Substitutions in an antibody Fv modelled against a cyprinid death domain-containing protein

The target is a death domain-containing protein from Cyprinidae, possibly a single domain of it: MDEIAAKLGSQWKTLADHLEMSEKEIRVIESDSEDVELQAKMLLVAWQDREGPQATMESLVTALNSAGFNNITEGLNEFTVAFVAW

The starting Fv, numbered sequentially along each chain, is: VH: QVQLVQSGAEVKKPGASVKVSCKASGYTFTSGAIQWVRQAPGQGLEWMGEIYARNGVTEYTENFKDRVTMTRDTSTSTVYMELSSLRSEDTAVYYCARVLYNLVRRTLDAVWGQGTLVTVSS VL: DIQMTQSPSSLSASVGDRVTITCGASENIRNALNWYQQKPGKAPKLLIYGASSLKDGVPSRFSGSGSGTDFTLTISSLQPEDFATYYCQNDYGLVDTFGQGTKVEIK

All structures and binding effects described here come from computation, and none is an experimental measurement.

In trial 1, heavy-chain Y52L is predicted to be deleterious relative to the starting design. In CDR-H2, leucine lies against target R27 and S31 as tyrosine does, and heavy-chain E50 gains a salt bridge to R27. However, heavy-chain N55 loses its packing with S31 and V57 with R27, suggesting that the aromatic ring supports the fit of its neighbors.

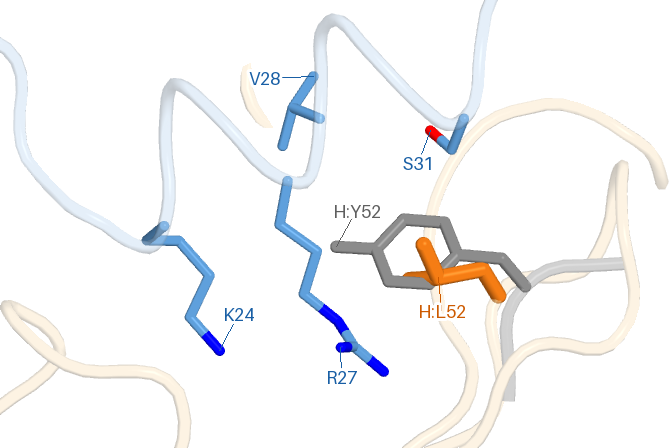
Heavy-chain Y52L near target K24, R27, V28 and S31, with the old side chain in gray, the new one in orange and target residues in blue. Here and below, any dashes link polar atoms that lie close in one sampled model; the text goes by what most predictions agree on, which may be fewer bonds.

Trial 2 combines heavy-chain R106Y with light-chain G93K and is computed to be favorable, becoming the running best. In CDR-H3, R106 rests against target R50, whereas Y106 only grazes E25. In CDR-L3, K93 lies along target E23, which glycine hardly reaches. Light-chain Y92 gains a backbone hydrogen bond to E23, while light-chain R30 loses packing with E20. Separating two arginines and placing lysine beside glutamate could each help, but their contributions are not resolved.

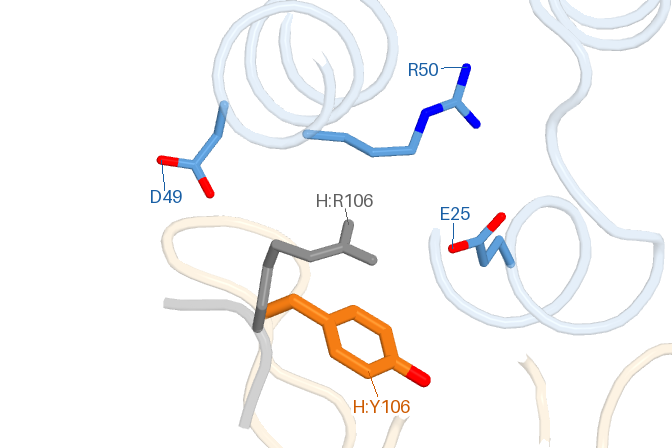
Heavy-chain R106Y with target E25, D49 and R50.

Light-chain D91A/D96L, in trial 3, is predicted to be strongly deleterious. Position 91 makes only marginal contact before and after, but the salt bridge from D96 to target K24 gives way to nonpolar packing. New contacts from heavy-chain Y52 to K24 and L103 to A46 do not compensate. Removing two carboxylates near the lysine plausibly leaves its charge poorly satisfied.

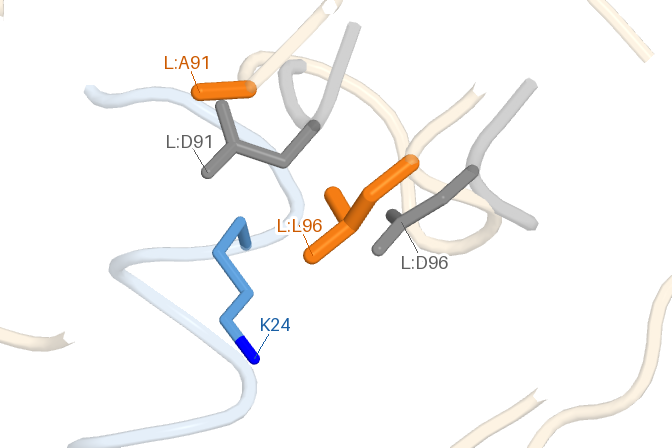
Light-chain D91A/D96L with target K24.

For heavy-chain E50D in trial 4, the prediction is neutral, and the running best stands. The shorter acid gives up the salt bridge to target K24. Heavy-chain N55 gains a hydrogen bond to S31, and light-chain Y92 loses its backbone bond to E23. This bridge appears dispensable, at least while a negative charge stays nearby.

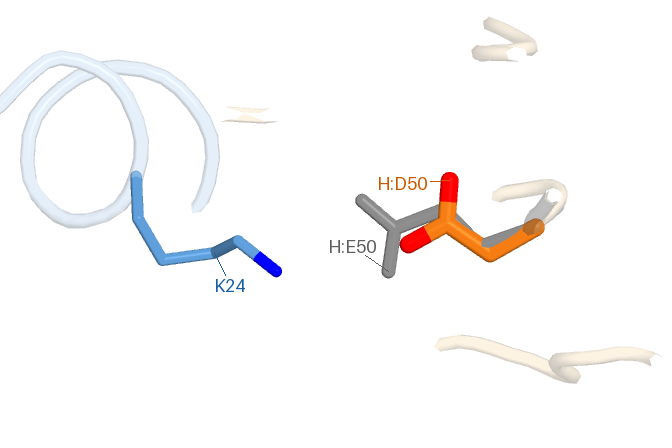
Heavy-chain E50D with target K24.

Trial 5 tests heavy-chain E59Q, which is predicted to be neutral. The CDR-H2 glutamate forms a salt bridge with target R27, whereas glutamine merely brushes it. The charge pair therefore seems to add little.

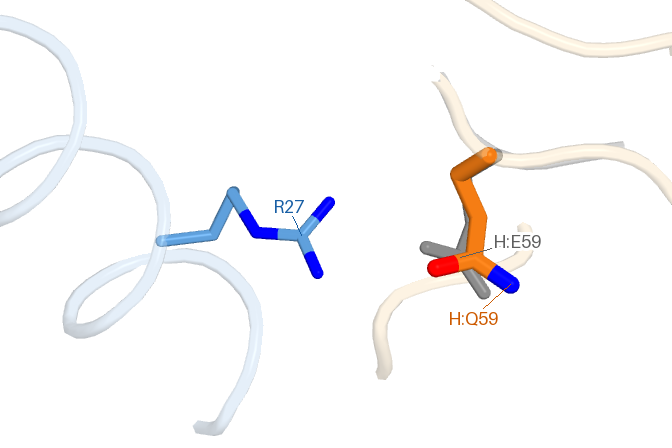
Heavy-chain E59Q with target R27.

In trial 6, light-chain L94Q is computed to be strongly unfavorable. Glutamine keeps the leucine's packing against target E23 and R27 and adds a hydrogen bond to R27, so the contacts do not explain the decline. One possibility is that confining a long polar side chain here costs more in lost hydration than the bond returns.

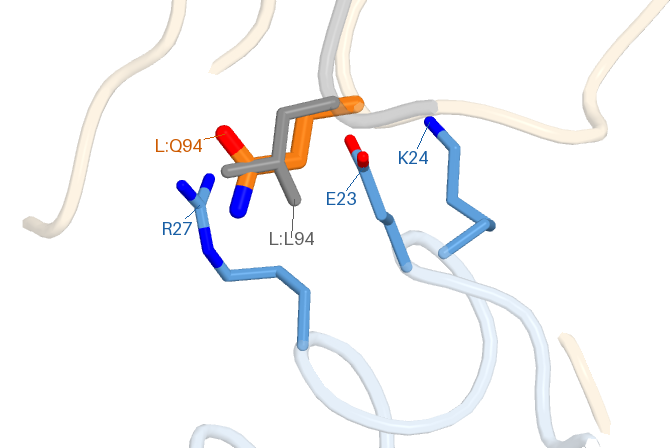
Light-chain L94Q with target E23, K24 and R27.

Heavy-chain E50S with light-chain R30E, trial 7, is predicted to be deleterious. S50 loses the salt bridge to target K24. In CDR-L1, E30 removes a like-charge approach to target R50 but forfeits the arginine's hydrogen bond to the E20 backbone. Heavy-chain Y101 also slips off K24, and light-chain Y92 off S22 and E23, despite new hydrogen bonds elsewhere. Either substitution could be responsible.

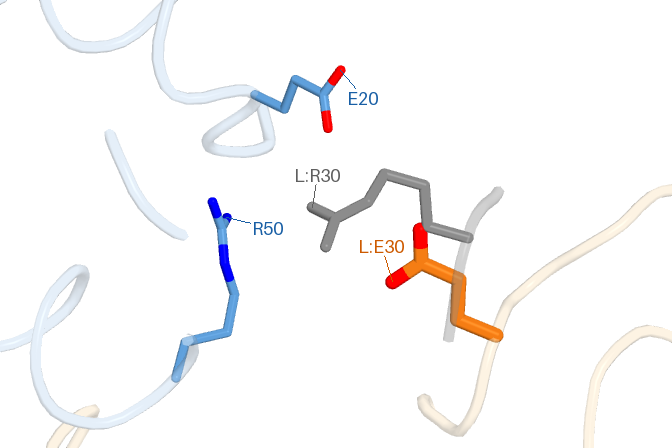
Light-chain R30E with target E20 and R50.

Trial 8 pairs heavy-chain G32Y with light-chain L94I and is computed to be strongly unfavorable. Beforehand, G32 in CDR-H1 has no stable target contact, and L94 sits against target E23 and R27. The variant cannot be placed reliably on the target, so its contacts are unknown. A bulky ring replacing glycine, or branching close to the CDR-L3 backbone, might disturb the fit.

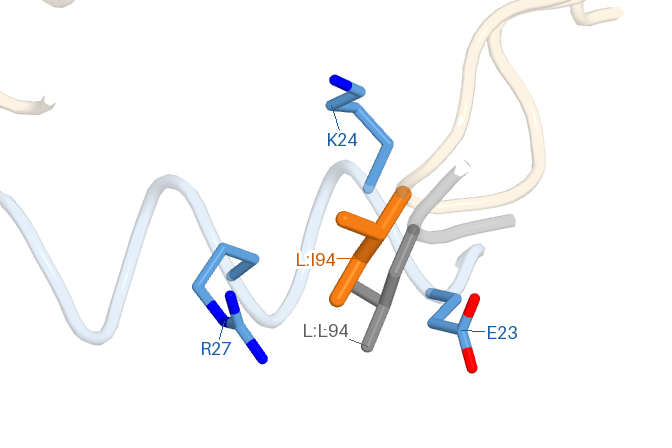
Light-chain L94I with target E23, K24 and R27.

In trial 9, heavy-chain N55Y with light-chain L94Q is predicted to be strongly deleterious. Y55 reaches target E34, whereas asparagine only skims E30 and S31. Q94 keeps contact with E23 and forms backbone hydrogen bonds to E23 and K24, but both it and heavy-chain V57 lose packing with R27. Because L94Q alone causes a large decline, the effect of N55Y remains unclear.

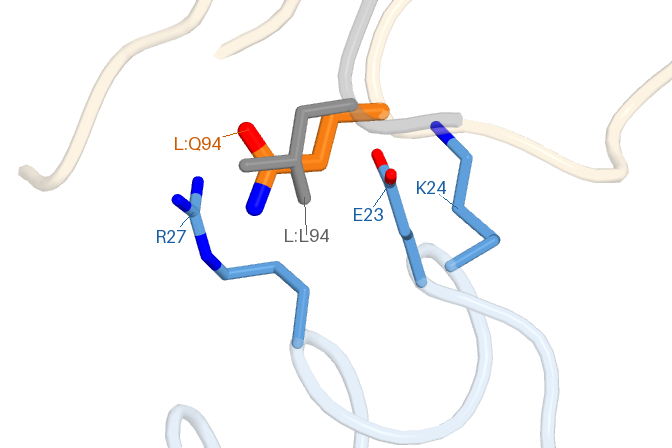
Light-chain L94Q with target E23, K24 and R27.

A neutral result is predicted for light-chain L94S in trial 10, leaving the running best in place. Serine trades the leucine's packing on target E23 and R27 for a hydrogen bond to E23 and backbone bonds to E23 and K24. The position evidently need not be hydrophobic, and a small polar residue may settle where the longer glutamine fits poorly.

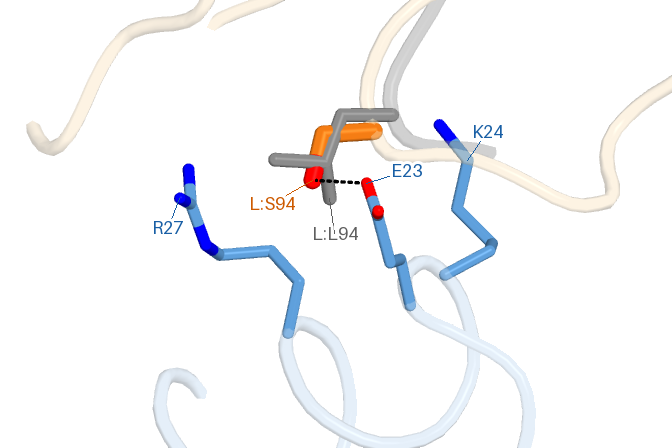
Light-chain L94S with target E23, K24 and R27.

Trial 11, heavy-chain R105K with light-chain D96N, is computed to be unfavorable. Either basic residue at 105 makes only slight contact with target D49, while N96 reduces the K24 salt bridge to a hydrogen bond. Light-chain Y92 and K93 lose contacts with E23, although heavy-chain R54 gains one with S31 and Y106 with E25. The lost charge at 96 is the likelier cause, but it is not isolated.

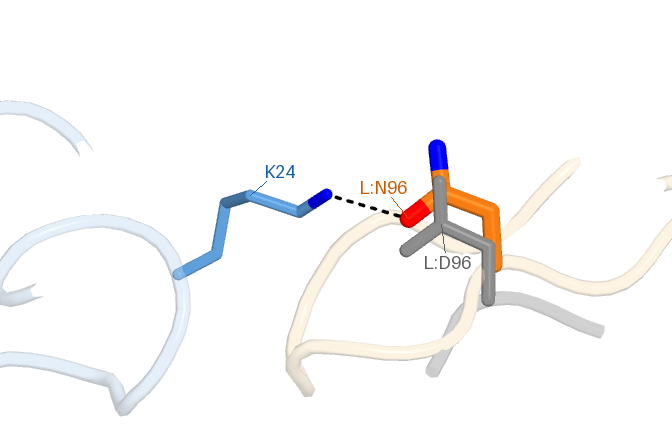
Light-chain D96N with target K24.

Heavy-chain E59Y is predicted to be deleterious in trial 12. Tyrosine replaces the salt bridge to target R27 with packing, and heavy-chain V57 loses its own contact with that arginine. Since glutamine is tolerated at 59, the ring's bulk is a more plausible cause than the missing charge.

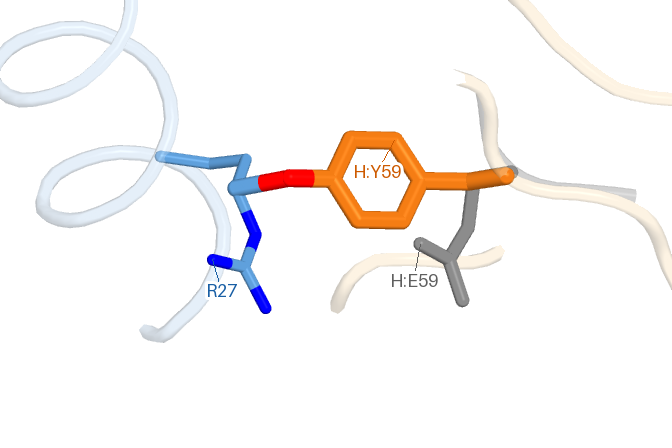
Heavy-chain E59Y with target R27.

In trial 13, light-chain K93T/D96G is computed to be unfavorable. Threonine still lies against target E23, though without a complementary charge, and glycine leaves K24 with no partner at 96. The effects cannot be separated, but the result again fits a preference for aspartate at this position.

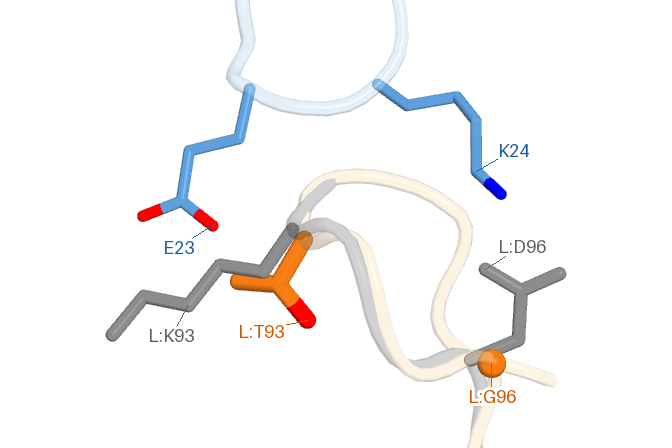
Light-chain K93T/D96G with target E23 and K24.

Trial 14 introduces heavy-chain R54K, which is predicted to be neutral and is not retained. The CDR-H2 lysine keeps the hydrogen bond to the target D32 backbone but loses the arginine's packing there, and light-chain L94 gains a backbone bond to E23. Either long, basic donor appears to suit this acidic part of the target.

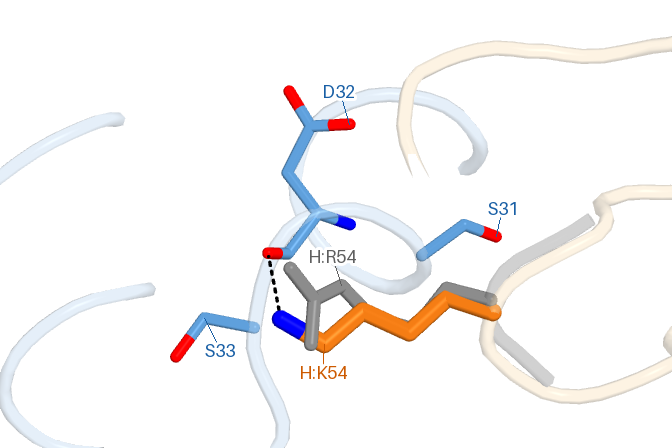
Heavy-chain R54K with target S31, D32 and S33.

Light-chain Y92S, in trial 15, is predicted to be beneficial and becomes the running best. Serine gives up the ring's packing on target S22 but preserves the main-chain hydrogen bonds to E23 and K24. Light-chain K93 now forms a salt bridge with E23, and L94 adds a backbone bond to it. The smaller side chain may let CDR-L3 sit more snugly against the helix.

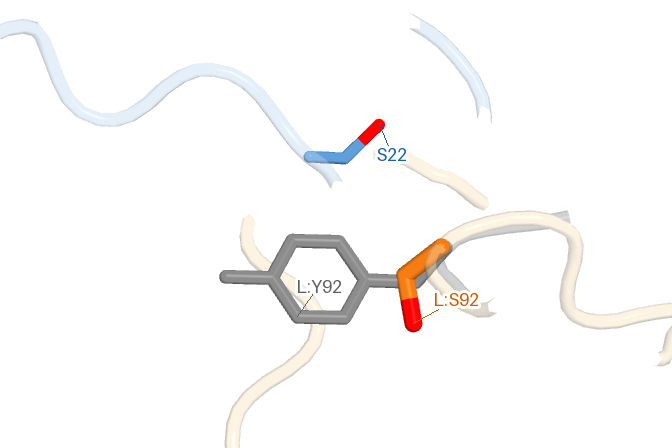
Light-chain Y92S with target S22.

In trial 16, heavy-chain V57Q is predicted to be neutral and is not carried forward. Glutamine preserves the valine's packing against target R27 and adds a hydrogen bond to S31. That bond may do little more than replace one to water.

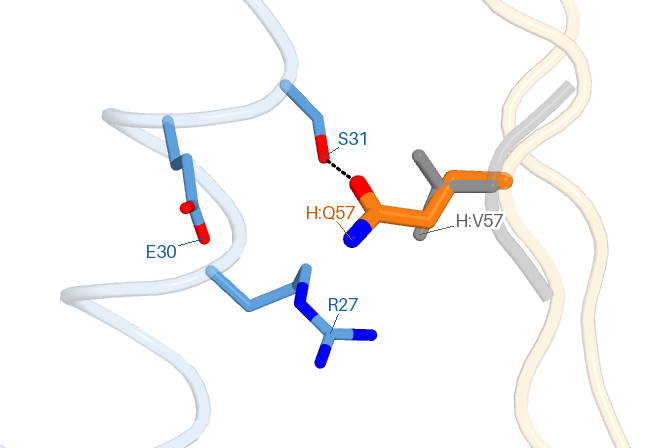
Heavy-chain V57Q with target R27, E30 and S31.

The best design overall carries heavy-chain R106Y and light-chain Y92S/G93K. It is computed to be much more favorable than the start, with moderate confidence in the modelled interface. Its sequence is: VH: QVQLVQSGAEVKKPGASVKVSCKASGYTFTSGAIQWVRQAPGQGLEWMGEIYARNGVTEYTENFKDRVTMTRDTSTSTVYMELSSLRSEDTAVYYCARVLYNLVRYTLDAVWGQGTLVTVSS VL: DIQMTQSPSSLSASVGDRVTITCGASENIRNALNWYQQKPGKAPKLLIYGASSLKDGVPSRFSGSGSGTDFTLTISSLQPEDFATYYCQNDSKLVDTFGQGTKVEIK

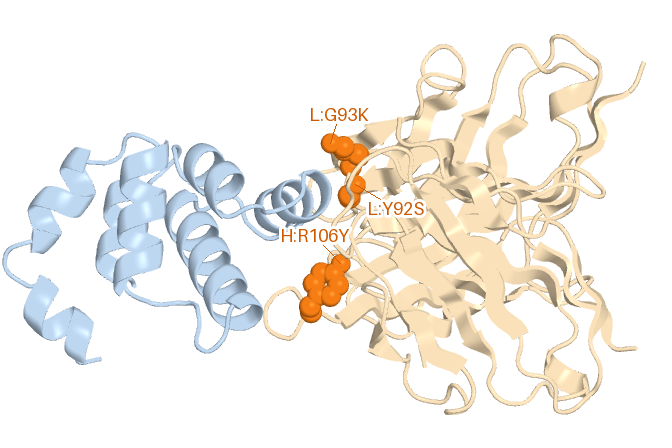
The final complex, with the target in pale blue, the binder in pale orange and side chains that differ from the start as orange spheres.

The predictions favor a binder that complements the charges of target E23 and K24 and hydrogen-bonds to their backbone. In the light chain, this means a small serine at 92, lysine at 93, leucine or serine at 94, and aspartate at 96. Every variant lacking D96 fares worse, although each carries another substitution. In the heavy chain, the predictions favor tyrosine at 52 and valine or glutamine at 57 against target R27, either acid at 50, glutamate or glutamine at 59, and a basic residue at 54. Heavy-chain Y101, L103 and V104 cover target V28, I29, M42 and V45 but are untested, and Y106 is supported only together with light-chain K93. The clearest choices to avoid are glutamine at light-chain 94, leucine at heavy-chain 52 and tyrosine at heavy-chain 59, with removal of the charge at light-chain 96 a probable further liability.